User: The target is the epsilon chain of ATP synthase from Buchnera aphidicola, and the binder is a 63-residue minibinder.

Target sequence: MNNNKVYSLNVVSFEKIIFNDFVKKIQVSGSEGELGIYPGHLQLLSLIKPGPLLILDDHDYQHVIYISGGIIEVQPTVVSILADTAIRGLDLDLNVVLDKKLKLENKISNVDCIDRNDVIQQLSCELAKLRVIEMFKNQYIKKNN

Starting binder: SRREIRKLLRRAEKALEKSDDPELKRQIIEAIERGDYRLLMRLVVRAFMQIARKRQRRRRRRR

The predicted pose of the binder on its target:
Amino acid sequence: MNNNKVYSLNVVSFEKIIFNDFVKKIQVSGSEGELGIYPGHLQLLSLIKPGPLLILDDHDYQHVIYISGGIIEVQPTVVSILADTAIRGLDLDLNVVLDKKLKLENKISNVDCIDRNDVIQQLSCELAKLRVIEMFKNQYIKKNN
Amino acid sequence: SRREIRKLLRRAEKALEKSDDPELKRQIIEAIERGDYRLLMRLVVRAFMQIARKRQRRRRRRR
């Protein structure tokens, strides 16, 4: 593996470009486990689970993006992500996420919750957002020290 | 793999609905018919990037 090699990364939601630049590597939550994608990675088409997308760009800056789900396709020099929902760590509001998490937890604890699987899925997404917020804060603190 | 293909086909359907590029739409349909899902993914990504760029240009003009 070449430390200075890069590939093109396209992260697109339905009508919005989330990220479009050269990167050294990414990490994303794939359907069968965490995927670390480096230059020269074998070709791959996989689903994305709720979780962080970690990007190391060509200037060694690290980006953290929440992805609710989607599809990743790996090619020799281009990686593409069709994201269902993508929110940069910078744009996530901790208080909003915590408030929604509390509301979802209250729904699950009620014995009459009819849409339990849907609520559990939504809670999984909020928990993934919390992981992204924590990763973003940790990167910001480390760089400023 | 079958779940990936179904999700990709749903995104392709949305791309066909929203794209105003007739040649790209034809290429998407051909990729579906051939079962060339790697090509389909690239075409769908291209379609959504086109849609996103047009949306960004319209928003900038309004501002």

What is the site like?

Advisor: The binder's first and third helices lie against target strands bearing hydrophobic Val12, Leu47, Ile71 and Leu82. Nearby target loops supply Phe14 and the acidic Glu15 and Asp84. All structures and effects on binding here are computed, not measured.

User: Binder Arg11, in the first helix, touches target Phe14 and Leu82 and forms a salt bridge with Asp84. Does the binder attach better after Arg11Tyr?

Advisor: Yes, it is predicted to attach better. The tyrosine lies against target Ile71 and Leu82, hydrogen bonding to Asp84 and to the backbone of Leu82 and Asp84. Its ring probably suits the hydrophobic surface while its hydroxyl satisfies the polar edge. This variant becomes the parent.

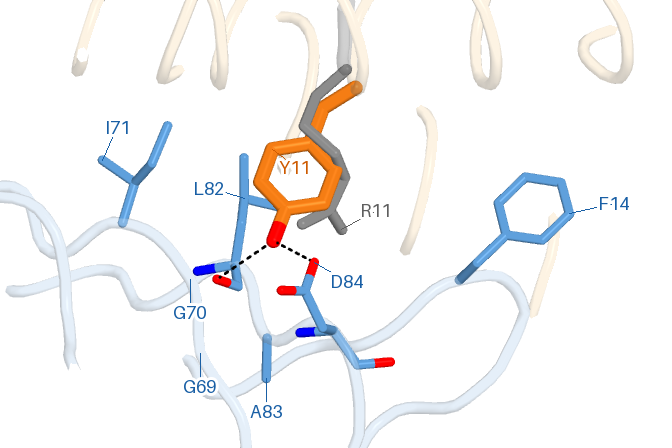
Arg11Tyr, with the old side chain gray, the new one orange, and target residues including Ile71, Leu82 and Asp84 blue. Each close-up shows one of several predicted models, with close polar atoms joined by dashes; some don't hold up in repeat predictions, and the text doesn't count them.

User: Binder Phe48, in the third helix, rests on target Val12, Ser13, Phe14 and Leu82. Is Phe48Ile a gain or a loss?

Advisor: A predicted loss, so Phe48 stays. Isoleucine keeps target Val12 and reaches Glu15 but gives up the other partners. A smaller, branched side chain apparently cannot span the patch as the ring does.

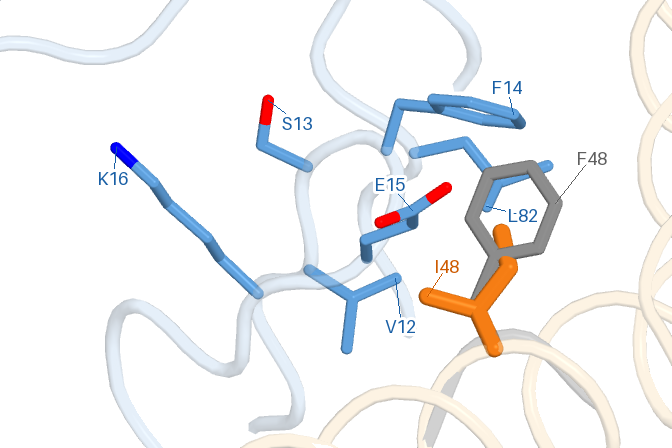
Phe48Ile beside target Val12, Phe14, Glu15 and Leu82.

User: Binder Lys18, in the first helix, touches target Phe14. Is Lys18Arg a stronger binder than the parent?

Advisor: No, it is modelled as equivalent, and the parent stands. Arginine keeps that contact and adds a salt bridge with target Glu15, which may be worth little where water competes for both charges.

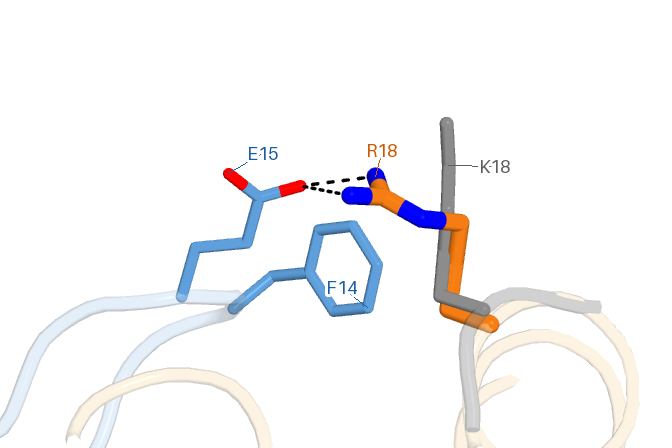
Lys18Arg with target Phe14 and Glu15.

User: Binder Met41, in the third helix, sits against target Ile71, Glu73, Ser80 and Leu82. Does Met41Leu improve attachment?

Advisor: No, predicted attachment is far worse, so Met41 stays. Leucine retains target Ile71 and Glu73 but loses Ser80 and Leu82, and binder Arg38 loses its hydrogen bond to target Gln43. Methionine's flexible, unbranched chain probably reaches where leucine cannot, although both are hydrophobic.

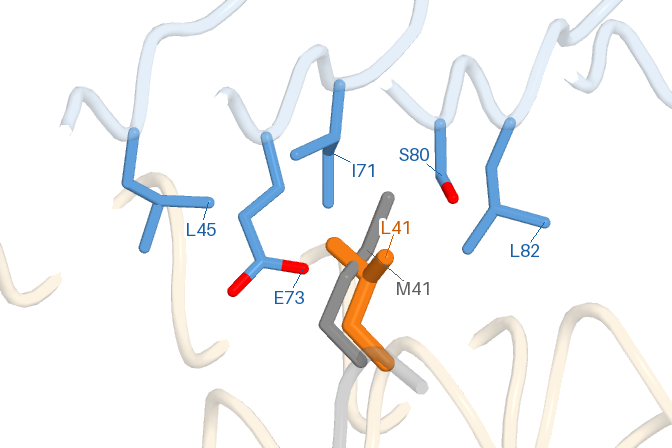
Met41Leu among target Ile71, Glu73, Ser80 and Leu82.

User: Next door, binder Arg42 only grazes target Glu73 and Gln75. Does Arg42His help or hurt?

Advisor: Seemingly neither; the prediction is a wash, and Arg42 remains. Histidine makes no lasting target contact, which suggests that the arginine contributes little in this pose.

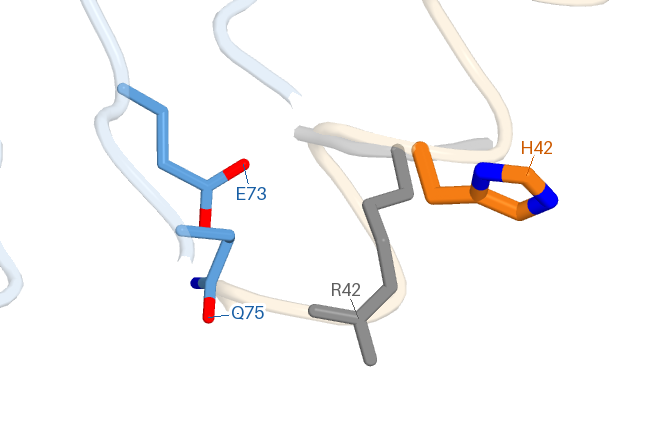
Arg42His near target Glu73 and Gln75.

User: Binder Leu8, in the first helix, brushes target Ile71 and Leu82. Is the Leu8Asn variant stronger than the parent?

Advisor: No, it is computed to be equivalent and is not kept. Asparagine skims target Leu47 and Ile71, and the binder shifts. Binder Tyr11 and Lys18 gain contacts while Arg3 and Glu4 lose some, so the changes may cancel.

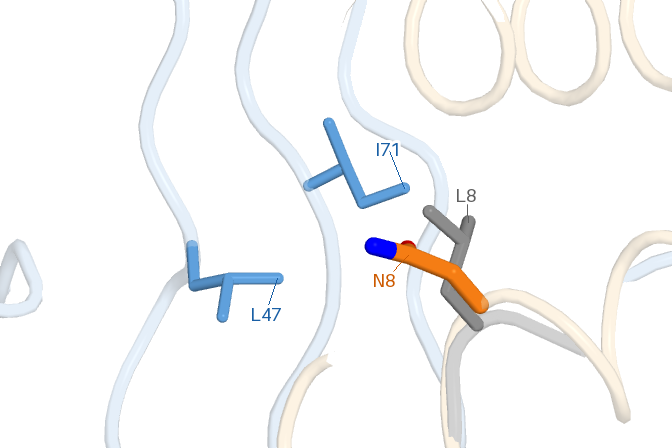
Leu8Asn near target Leu47 and Ile71, with the old binder laid onto the new pose.

User: Binder Met49, in the third helix, contacts target Val12 and Ile17. Does the binder hold on better with Met49Arg?

Advisor: No, it is expected to hold about as before, so the parent is unchanged. Arginine keeps both contacts and hydrogen bonds to target Asn10. That bond may only repay the cost of shedding water.

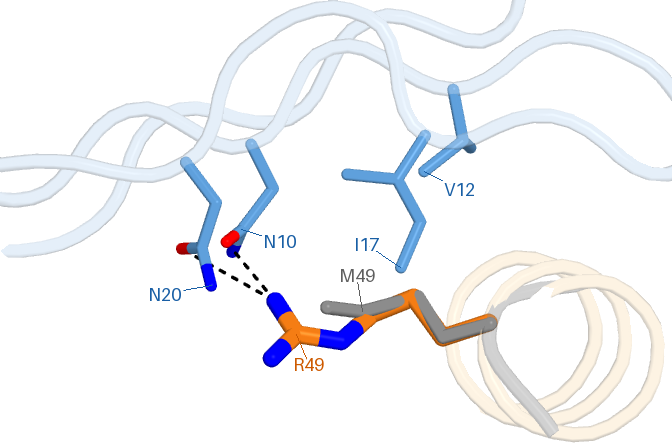
Met49Arg with target Asn10, Val12 and Ile17.

User: Binder Arg3, early in the first helix, leans on target Leu47. Is Arg3Lys a gain or a loss?

Advisor: Neither, by the prediction, and Arg3 stays. Lysine touches the same leucine, so either long, positively charged side chain seems to serve.

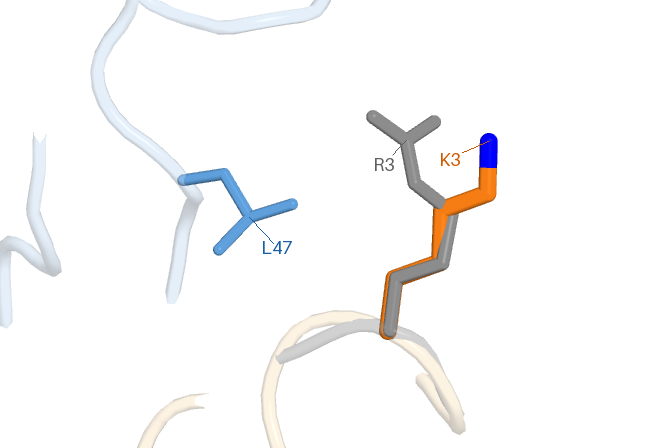
Arg3Lys beside target Leu47.

User: Back at binder Leu8, with its light touch on target Ile71 and Leu82, does Leu8Glu bind more strongly than the parent?

Advisor: No, modelled binding is equivalent, and leucine remains. Glutamate scarcely reaches target Leu47, and the pose shifts with the same trade of contacts as for asparagine. A hydrophobic side chain appears dispensable here.

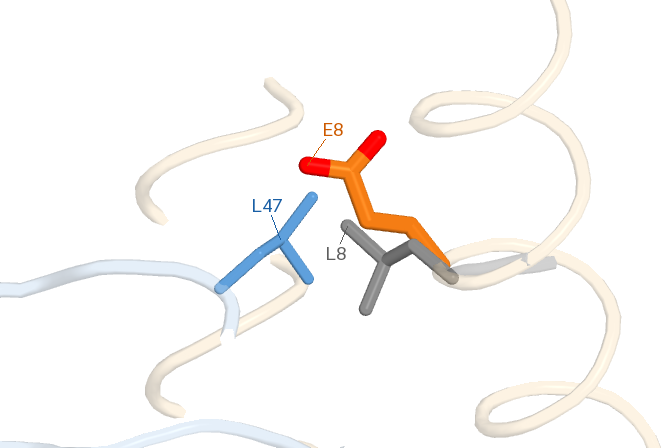
Leu8Glu near target Leu47, with the old binder superimposed on the new pose.

User: Binder Met49 still lies on target Val12 and Ile17. Is attachment better after Met49Asn?

Advisor: No, it is predicted to be about as before, and the substitution is dropped. Asparagine loses both contacts but hydrogen bonds to target Asn10, while binder Val45 picks up target Ser80. Either these compensate or the methionine's packing matters little.

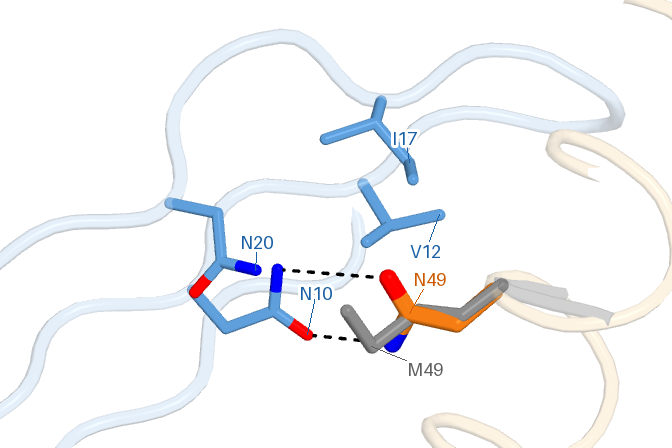
Met49Asn with target Asn10, Val12 and Ile17.

User: Leu8Phe puts a ring where the binder's leucine just reaches target Ile71 and Leu82. Gain or loss?

Advisor: A computed loss, so Leu8 stays. The ring settles against target Leu45 and Ile71, but binder Glu4 loses target Leu45 and Ser46, and binder Arg38 loses its bond to target Gln43. Since asparagine and glutamate are tolerated, the likely problem is bulk that disturbs neighbouring contacts.

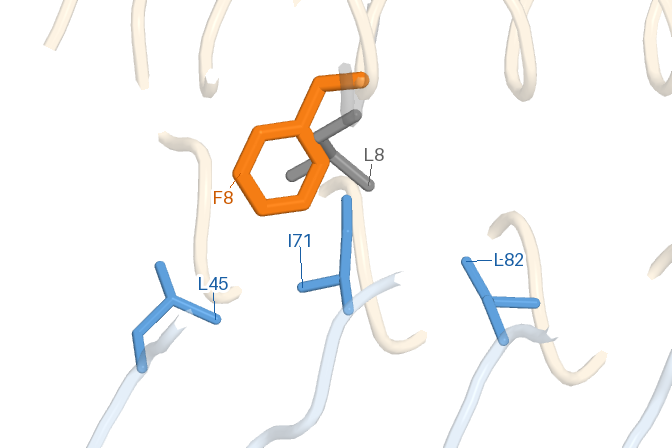
Leu8Phe among target Leu45, Ile71 and Leu82.

User: Binder Lys7, in the first helix, touches target Leu47 and Gly70 and forms a salt bridge with Asp84. Is Lys7Trp stronger than the parent?

Advisor: No, it is predicted to be weaker, and Lys7 is retained. Tryptophan covers target Leu47, Gly69, Gly70, Ile71 and Asp84, but cannot form the salt bridge. Binder Arg10 pairs with that aspartate instead, and binder Tyr11 loses its hydrogen bond to the backbone of target Leu82. The wider contact probably fails to repay the disturbed polar network.

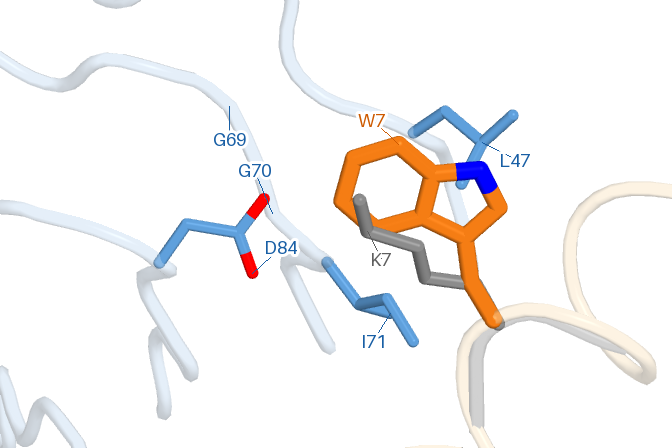
Lys7Trp with target Leu47, Gly70, Ile71 and Asp84.

User: Binder Lys14, in the first helix, rests against the target's Phe14. Does Lys14Tyr make the binder attach better?

Advisor: No, it is modelled to attach far less well and is discarded. Tyrosine contacts target Phe14 and Glu15 and hydrogen bonds to the latter, while binder Lys18 loses target Phe14. These contacts do not explain so large a drop, though accommodating the hydroxyl may carry a cost.

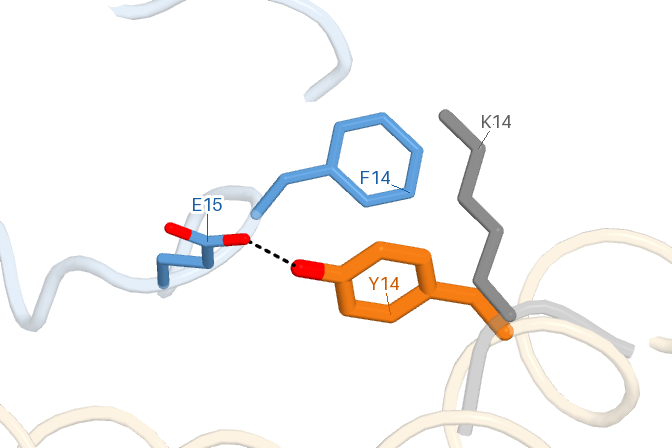
Lys14Tyr beside target Phe14 and Glu15.

User: Binder Arg63, at the tip of the tail, has no stable contact with the target. Is Arg63Gln a gain or a loss?

Advisor: The prediction is a wash, and the parent stands. Glutamine also finds no lasting partner, presumably because it lies too far from the site.

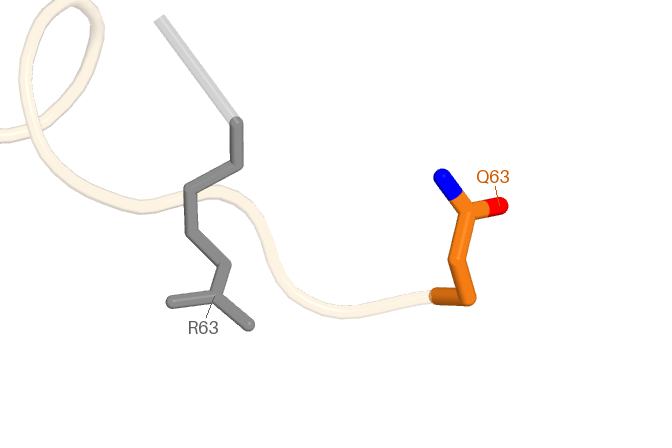
Arg63Gln, with the old binder laid onto the new pose and no target residue close enough to draw.

User: Binder Lys14 still touches the target's Phe14. Is the Lys14Phe variant a stronger binder than the parent?

Advisor: Yes, it is predicted to be stronger, and it becomes the parent. The new ring lies against target Phe14 and Glu15, and the pose shifts. Binder Arg38 and Met41 gain target Leu45, binder Arg3 moves from target Leu47 to Gln121, and binder Glu4 loses target Leu45 and Ser46. Contact between the rings may help, as may the new seating. Tyrosine differs only by its hydroxyl, whose bond to target Glu15 perhaps holds a less favorable pose.

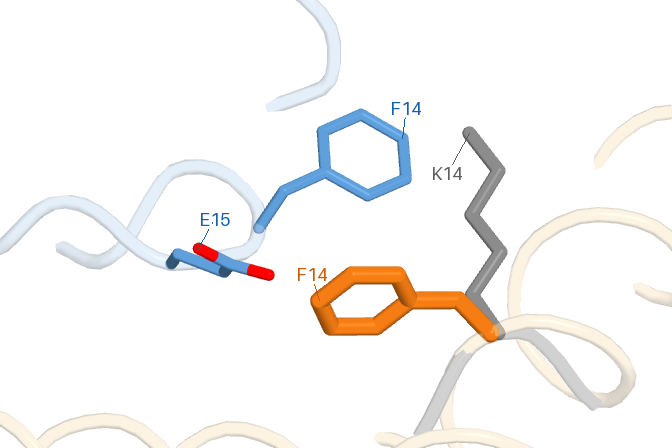
Lys14Phe beside target Phe14 and Glu15.

User: In this parent, binder Met49 touches target Val12 and Ser80. Does Met49Val improve attachment?

Advisor: No, computed attachment is about as before, so methionine stays. Valine keeps only target Val12. Together with the arginine and asparagine variants, this suggests a permissive position.

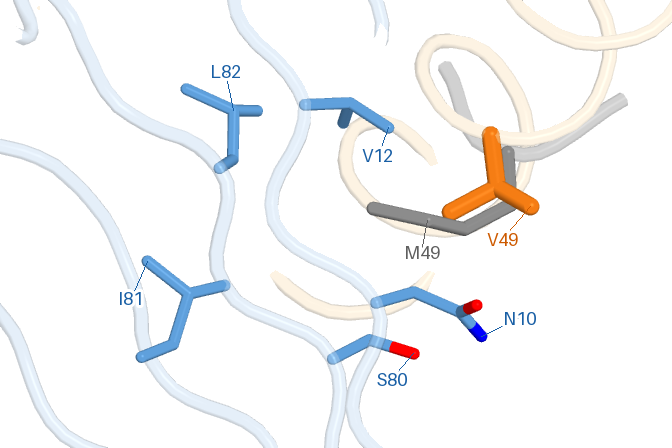
Met49Val near target Val12, Ser80 and Leu82.

User: Which design is best overall?

Advisor: Arg11Tyr + Lys14Phe, whose predicted binding is far better than that of the starting design.

Final binder: SRREIRKLLRYAEFALEKSDDPELKRQIIEAIERGDYRLLMRLVVRAFMQIARKRQRRRRRRR

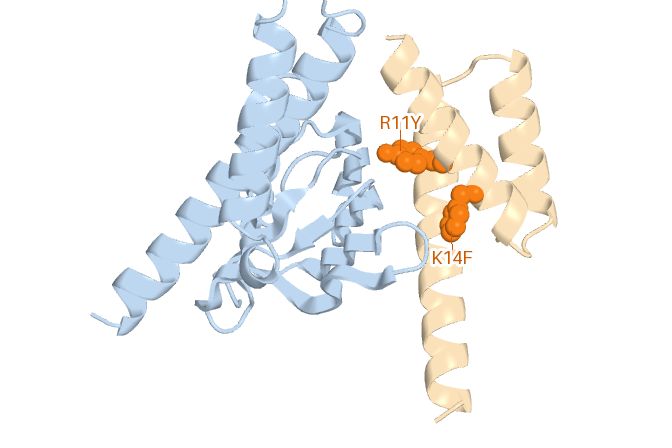
The whole final complex, with the target pale blue, the binder pale orange, and the Arg11Tyr + Lys14Phe side chains as orange spheres.

User: What does this target want from a binder?

Advisor: The predictions favor well-fitted hydrophobic cover over target Val12, Phe14, Ile71 and Leu82. On the binder's first helix, that means tyrosine at 11 and phenylalanine at 14. Tyr11 contributes packing in the final pose, so its earlier hydrogen bonds may not be essential. On the third helix, it means flexible methionine at 41 and a broad aromatic ring at 48.

Around that patch, they favor keeping binder Lys7 paired with target Asp84. Binder Lys18 and Arg55 also pair with target Glu15, and binder Arg3 with target Asp118, though no variant isolates the worth of those charges. Binder positions 3, 18, 42, 49 and 63 accept the substitutions tried without a predicted gain.

The predictions disfavor bulky rings at binder positions 7 and 8, leucine at 41, isoleucine at 48 and tyrosine at 14. Extra contacts or hydrogen bonds alone do not reliably improve modelled binding; the side chain's shape and its effect on its neighbours seem to matter more.